The target was a UPF0337 protein from Alphaproteobacteria, or possibly one domain of it. The binding site was mostly helical, with aromatic and aliphatic side chains lying among charged ones, and the binder was a nanobody of 122 residues. All structures and binding effects described here were computed, and none was measured.

Target sequence: MPPKSPPILYKVELMPRPFSLQSNKARRNVMDWNRVEGNWKQMKGKIKEQWGKLTDDDLDQIAGKRDQLEGKIQERYGIARDRARRDIDDWYGNQTWH

Starting nanobody: QVQLVETGGGLVQAGGSLRLSCAASGNISDIGVVGWYRQAPGKQRELVAAINRYGKTKYADSVQGRFTISRDNAKNAVYLQMNSLTPEDTAVYFCNAAEGFRFLRGSGDHYWGQGTQVTVSS

Co-folded model of the target and the binder:
């Protein structure tokens, strides 16, 4: 088995760089959390799919409020709030809106 | 940097089971996805399974229902339970870690282990 020199060889040869990497700073999605709050019934399912430790009671307490979602993720997963916030931003930016 | 060490490979008869372990060390604060890739001789490396920091998982179709990925945050380790193995599962299995928490390809650097051989005999 050849020695593997992580991570240079594998990250360059097998994975093309995504277009957004080089322009990511300029294309940050402007978050409009009102879209999540206004569609909370639909968004609960998508949120629970991503954050499965959130209970139905947690989702009721969140009630579409971003601060509450951050706090419940922090509580249920034991991660820093800044990390939860960044992950929520990433999740929001990847949502398909009507 | 991040260092990944795989253990648990070996030789097993078809129908058997193995459990791979991936232990991570170093500065892992931004790592949100850990997974397993495999590469058989003469083939391209393929994703086997991945798990993000929130416990959401992804599997290749060829292993769905037979393999289970899990993580132990206290030990900073990720495991791949491989059941019902067939000779087509023979490959070098690599642990991989990526920034972020989504399974989308390629916005950051990946960290790779050195690999562990899995050989499934008929």

Residues are numbered sequentially along each chain, without an antibody numbering scheme. At the start, the binder's CDR1 reached target R83, CDR2 spanned the surface from E49 to D87, and CDR3 extended toward D90, W91 and N94. Each mutant was built on the reference, meaning the best design so far, and compared with it.

The first mutant combined S29F and D30G in CDR1, and the predicted effect was strongly negative. Binder S29 had made a backbone hydrogen bond to target R83, which D30 grazed. The mutant could not be placed reliably on the target. Added bulk beside a flexible glycine may have unsettled the loop, and both changes were dropped.

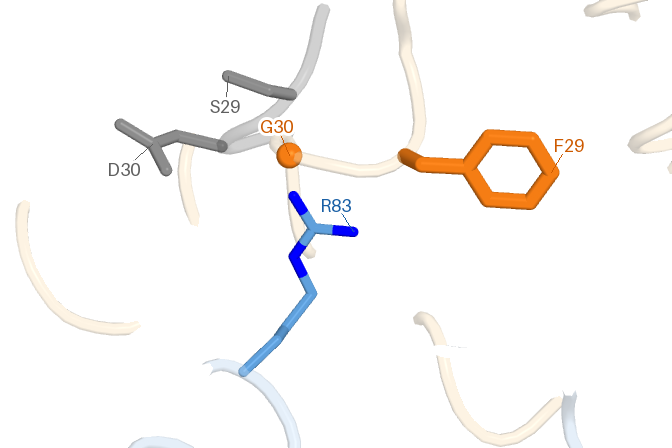
S29F and D30G near target R83, with old side chains in gray, new ones in orange and target residues in blue. Throughout, dashed lines are the polar contacts of just the one model drawn; a bond that most other predictions lack is treated as absent in the text.

With S29Q in CDR1 and L104D in CDR3, predicted binding was improved. The pose shifted, and Q29 only brushed target R83, without the backbone hydrogen bond. D104 likewise had little contact with target N94, against which the leucine had rested. These thinner contacts do not explain the gain, although in the new pose binder D30 formed a salt bridge with R83. This mutant became the reference.

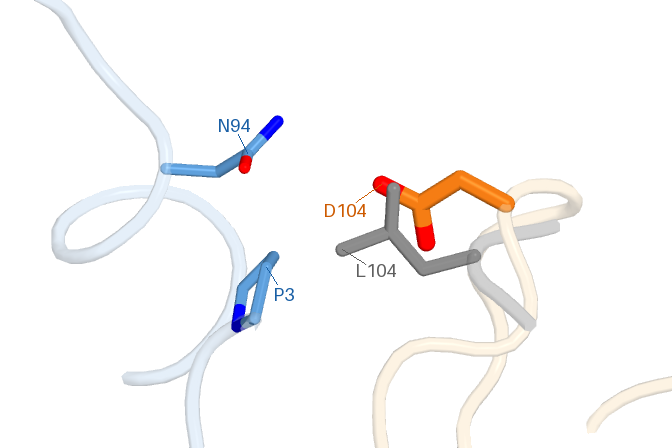
L104D with target P3 and N94.

R53Q in CDR2 together with R102K in CDR3 was predicted to bind far more weakly. Binder R53 had lain against the like-charged target R83 while forming a salt bridge with D87. R102 had paired with target D90 and hydrogen-bonded to N94. No dependable pose emerged, perhaps because both sets of contacts were disturbed at once, and the reference stayed.

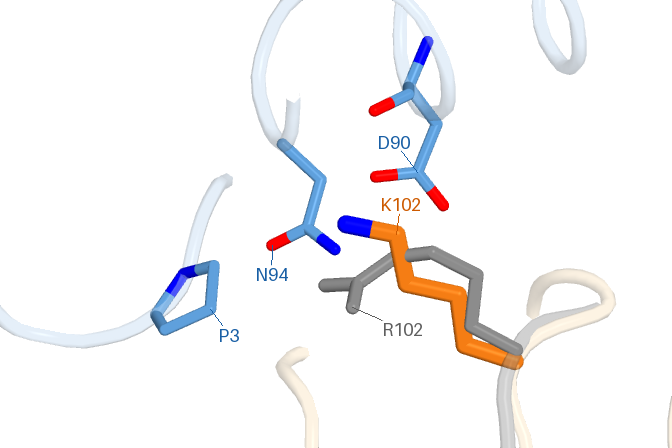
R102K with target P3, D90 and N94.

For N52H in CDR2 and F101R in CDR3, predicted binding was sharply reduced. Binder N52 had hardly reached target Q50, whereas F101 had nestled against Q50, W51, D87, D90 and W91. The mutant had no trustworthy pose and was discarded. Exchanging a hydrophobic ring for a charge beside two tryptophans seems the likelier cause.

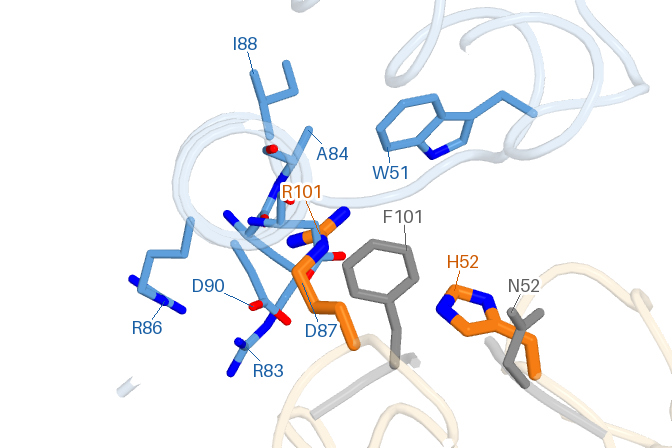
F101R and N52H, with target residues including W51, R83, D87 and D90.

Y54H in CDR2, paired with G106A in CDR3, had a large negative predicted effect. Binder Y54 had packed against target W51, I73, Y77, I79 and D87 and hydrogen-bonded to D87, while G106 had no stable contact. The binding mode became uncertain, and the pair was dropped. A smaller, more polar ring may fill this largely hydrophobic patch poorly.

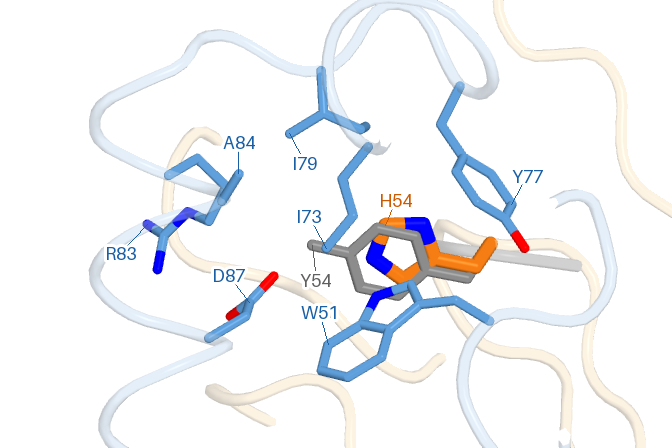
Y54H among target W51, I73, Y77, I79 and D87.

The mutant carrying R53Q and F101H was predicted to bind much more weakly. Glutamine lacked the charge that had paired with target D87, and histidine offered less hydrophobic surface than the phenylalanine beside W51 and W91. With no reliable pose to inspect, either change could have been responsible, and neither was kept.

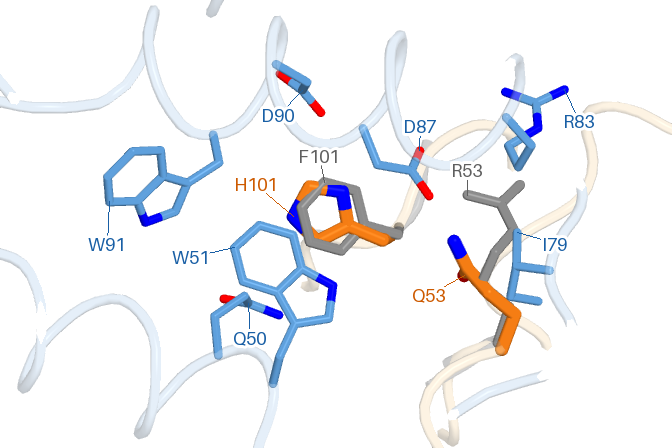
F101H and R53Q with target W51, R83, D87 and W91.

When Y54F was combined with S107G in CDR3, predicted binding fell steeply. Phenylalanine kept the ring but lacked the hydroxyl, the likely source of the hydrogen bond to target D87. Binder S107 had made no lasting contact, although glycine there could loosen the loop. No convincing pose was found, which hints that the hydroxyl matters without isolating its role. The reference was retained.

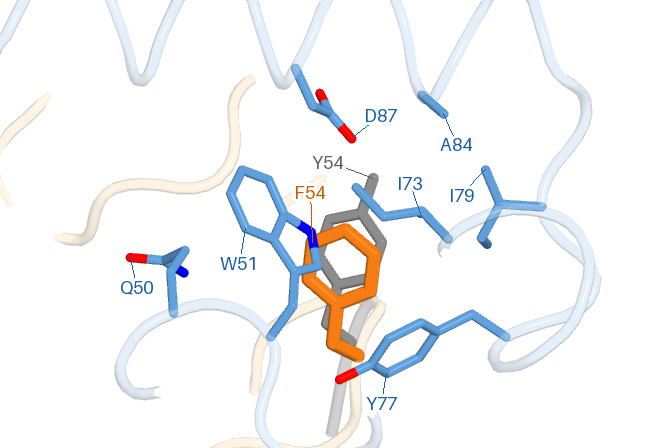
Y54F with target W51, I73, Y77, I79 and D87.

The predicted effect of D30Y in CDR1 with G106I in CDR3 was negative. Binder D30 had formed a salt bridge with target R83, which the neutral tyrosine merely grazed. In a shifted pose, I106 brushed target M15 and P16, where glycine had made no steady contact. Such light touches probably could not repay the lost charge pair, and the mutant was set aside.

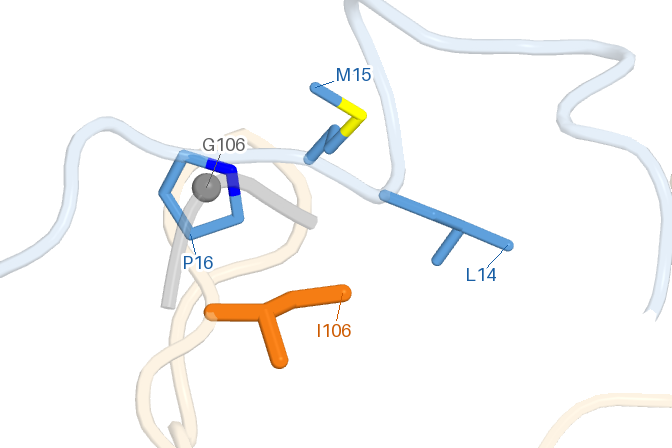
G106I near target L14, M15 and P16.

Y54E and F101L together left predicted binding greatly reduced. Both aromatic rings that had rested on target W51 were gone, and the mutant had no reliable placement. Glutamate would bring a negative charge to a hydrophobic patch beside target D87, and leucine lacks the flat face of phenylalanine. Both changes were dropped.

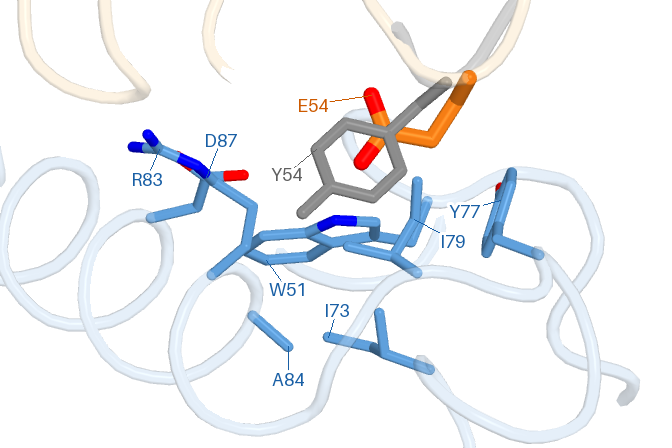
Y54E with target W51, I73, Y77, I79 and D87.

A mutant with R102K and D104V, both in CDR3, was predicted to bind more weakly. The pose moved, and K102 still lay against target D90 and N94, but without the arginine's salt bridge and hydrogen bond. V104 lost the aspartate's faint contact with N94. Keeping a positive charge had not preserved the polar contacts, and the reference stood.

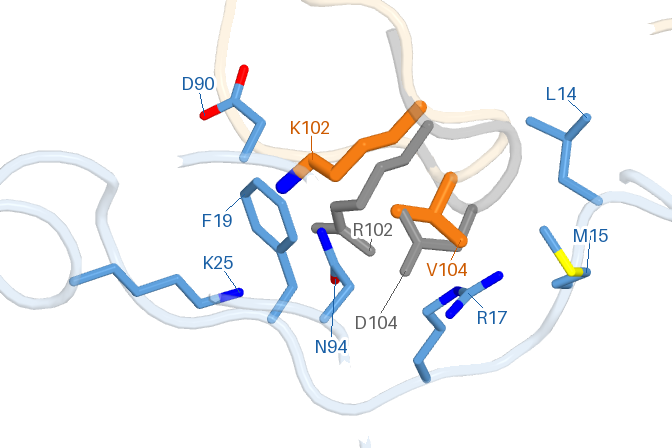
R102K and D104V, with target residues including K25, D90 and N94.

With R102Y and D104M, predicted binding was essentially unchanged. Y102 gave up the arginine's bonds to target D90 and N94 and instead packed against Q50, W91 and N94. M104 found no steady partner, while binder R105 settled against N94 as the pose shifted. New packing may have offset the lost polar bonds, but the mutant did not replace the reference.

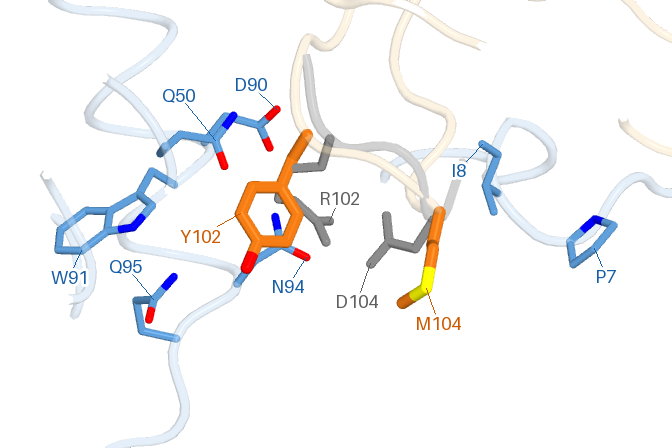
R102Y and D104M, with target residues including Q50, D90, W91 and N94.

R53W and K56N, both in CDR2, had a negative predicted effect. W53 lay against target I79 and R83 without the salt bridge to D87. N56 hydrogen-bonded to target Q50, which the lysine had only skimmed along with E49. As the pose shifted, binder D30 switched from target R83 to R86, and F101 lost contact with W51. That lost aromatic packing may have outweighed the gains, and the pair was dropped.

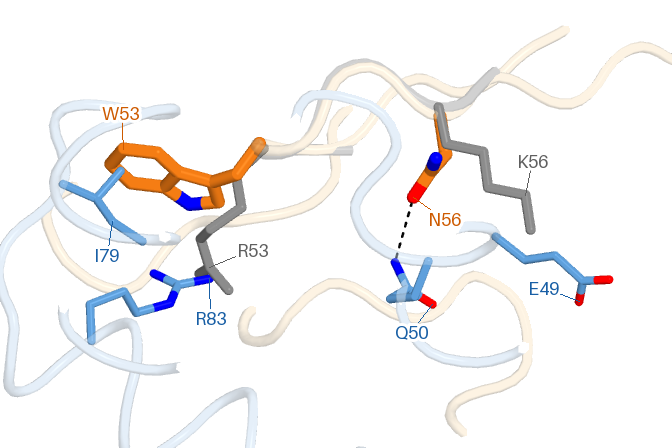
R53W and K56N with target E49, Q50, I79 and R83.

Combining R53V with F101D gave a mutant predicted to bind far more weakly. Valine could not reproduce the salt bridge to target D87. Aspartate replaced the ring beside target W51 and W91 with a charge that would probably be repelled by D87 and D90. No credible pose remained, and the reference was kept.

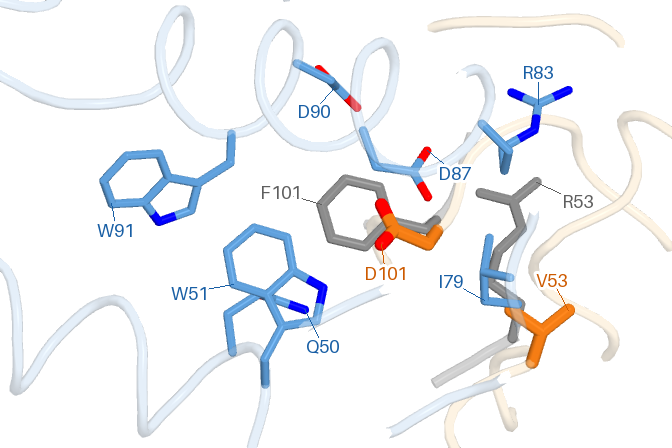
F101D and R53V with target W51, R83, D87, D90 and W91.

For R53I with R102L, the predicted effect was positive. I53 stayed against target R83 and L102 against D90 and N94, although both arginines' salt bridges and the hydrogen bond to N94 disappeared. In the shifted pose, binder G100 gained a backbone hydrogen bond to R83, D30 moved its salt bridge from R83 to R86, and F101 left D90.

Removing a positive charge beside R83 may have helped, but it was no guarantee, since mutants with glutamine, tryptophan or valine there had fared worse, each alongside another change. This mutant became the reference.

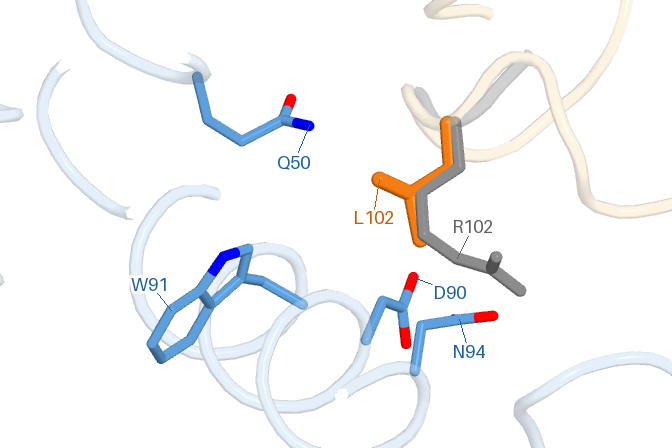
R102L with target Q50, D90, W91 and N94.

Q29K and G32T in CDR1 reduced predicted binding. In the new reference, Q29 made a backbone hydrogen bond to target R83, whereas K29 had no steady contact. T32 pressed against R83, which glycine had only grazed. The pose shifted, restoring the contacts of binder D30 with R83 and F101 with D90, but breaking the hydrogen bond from G100 to R83. Added charge and bulk near this arginine may have cost both backbone bonds, and neither change was kept.

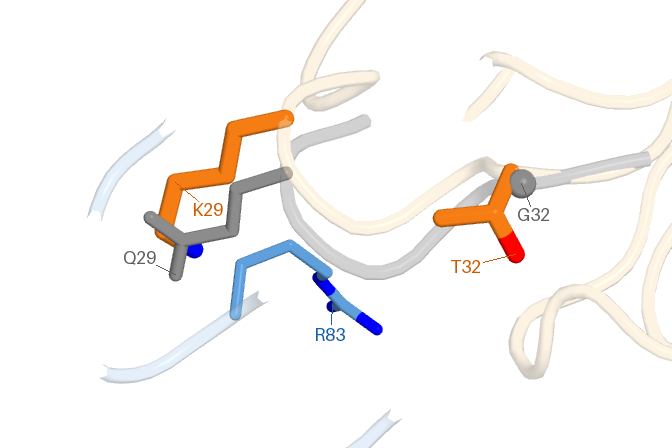
Q29K and G32T beside target R83.

With K56V in CDR2 and H110Q in CDR3, the nanobody was predicted to bind more tightly. Binder K56 had formed a salt bridge with target E49 in the reference, and V56 instead packed against Q50 as the pose shifted. Position 110 had no steady contact before or after. An exposed salt bridge can be worth little in water, so compact packing may have served better, though the two changes were not tested separately. Both were carried forward.

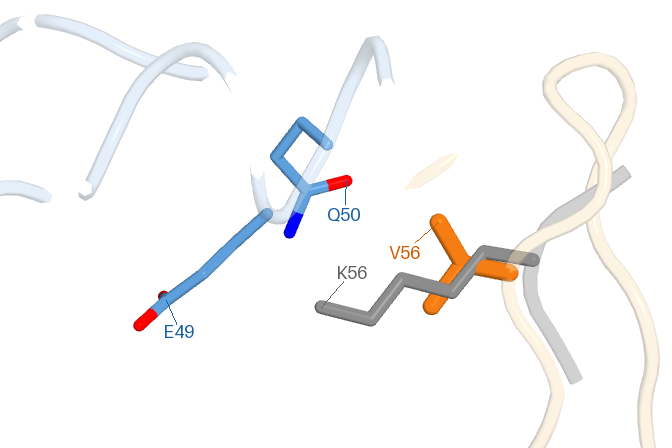
K56V with target E49 and Q50.

That mutant was the best design overall, carrying S29Q, R53I, K56V, R102L, L104D and H110Q. Its interface was modelled with confidence, and it was predicted to bind much more tightly than the starting nanobody.

Final sequence: QVQLVETGGGLVQAGGSLRLSCAASGNIQDIGVVGWYRQAPGKQRELVAAINIYGVTKYADSVQGRFTISRDNAKNAVYLQMNSLTPEDTAVYFCNAAEGFLFDRGSGDQYWGQGTQVTVSS

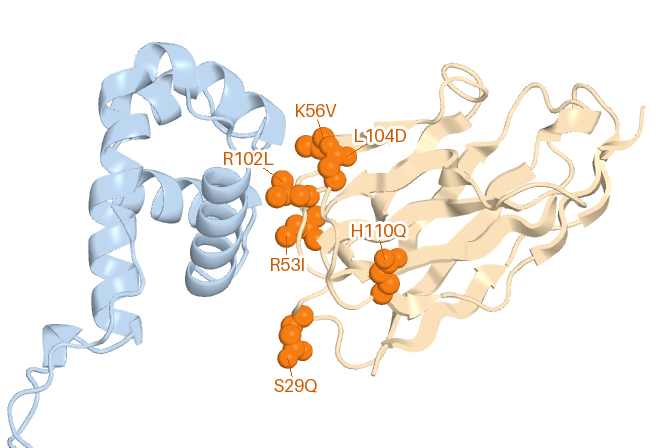
The final complex, with the target in pale blue, the binder in pale orange and side chains that differ from the start as orange spheres.

Against this target, the predictions favor two aromatic anchors on the binder: a tyrosine at 54, covering target W51, I73, Y77 and I79 and hydrogen-bonding to D87, and a phenylalanine at 101, against Q50, W51, D87 and W91. Every mutant that replaced either lost its reliable pose, although each carried two changes.

Around these anchors, the predictions favor an aspartate at binder position 30 to pair with target R86 or R83, and backbone hydrogen bonds from positions 29 and 100 to R83. Medium-sized aliphatic side chains suited the remaining contacts, with isoleucine at 53, valine at 56 against Q50, and leucine at 102 against D90 and N94. The target's acidic residues did not require salt bridges from these positions. The predictions argue against altering either aromatic anchor, removing the acid at 30, or crowding R83 with added bulk or positive charge.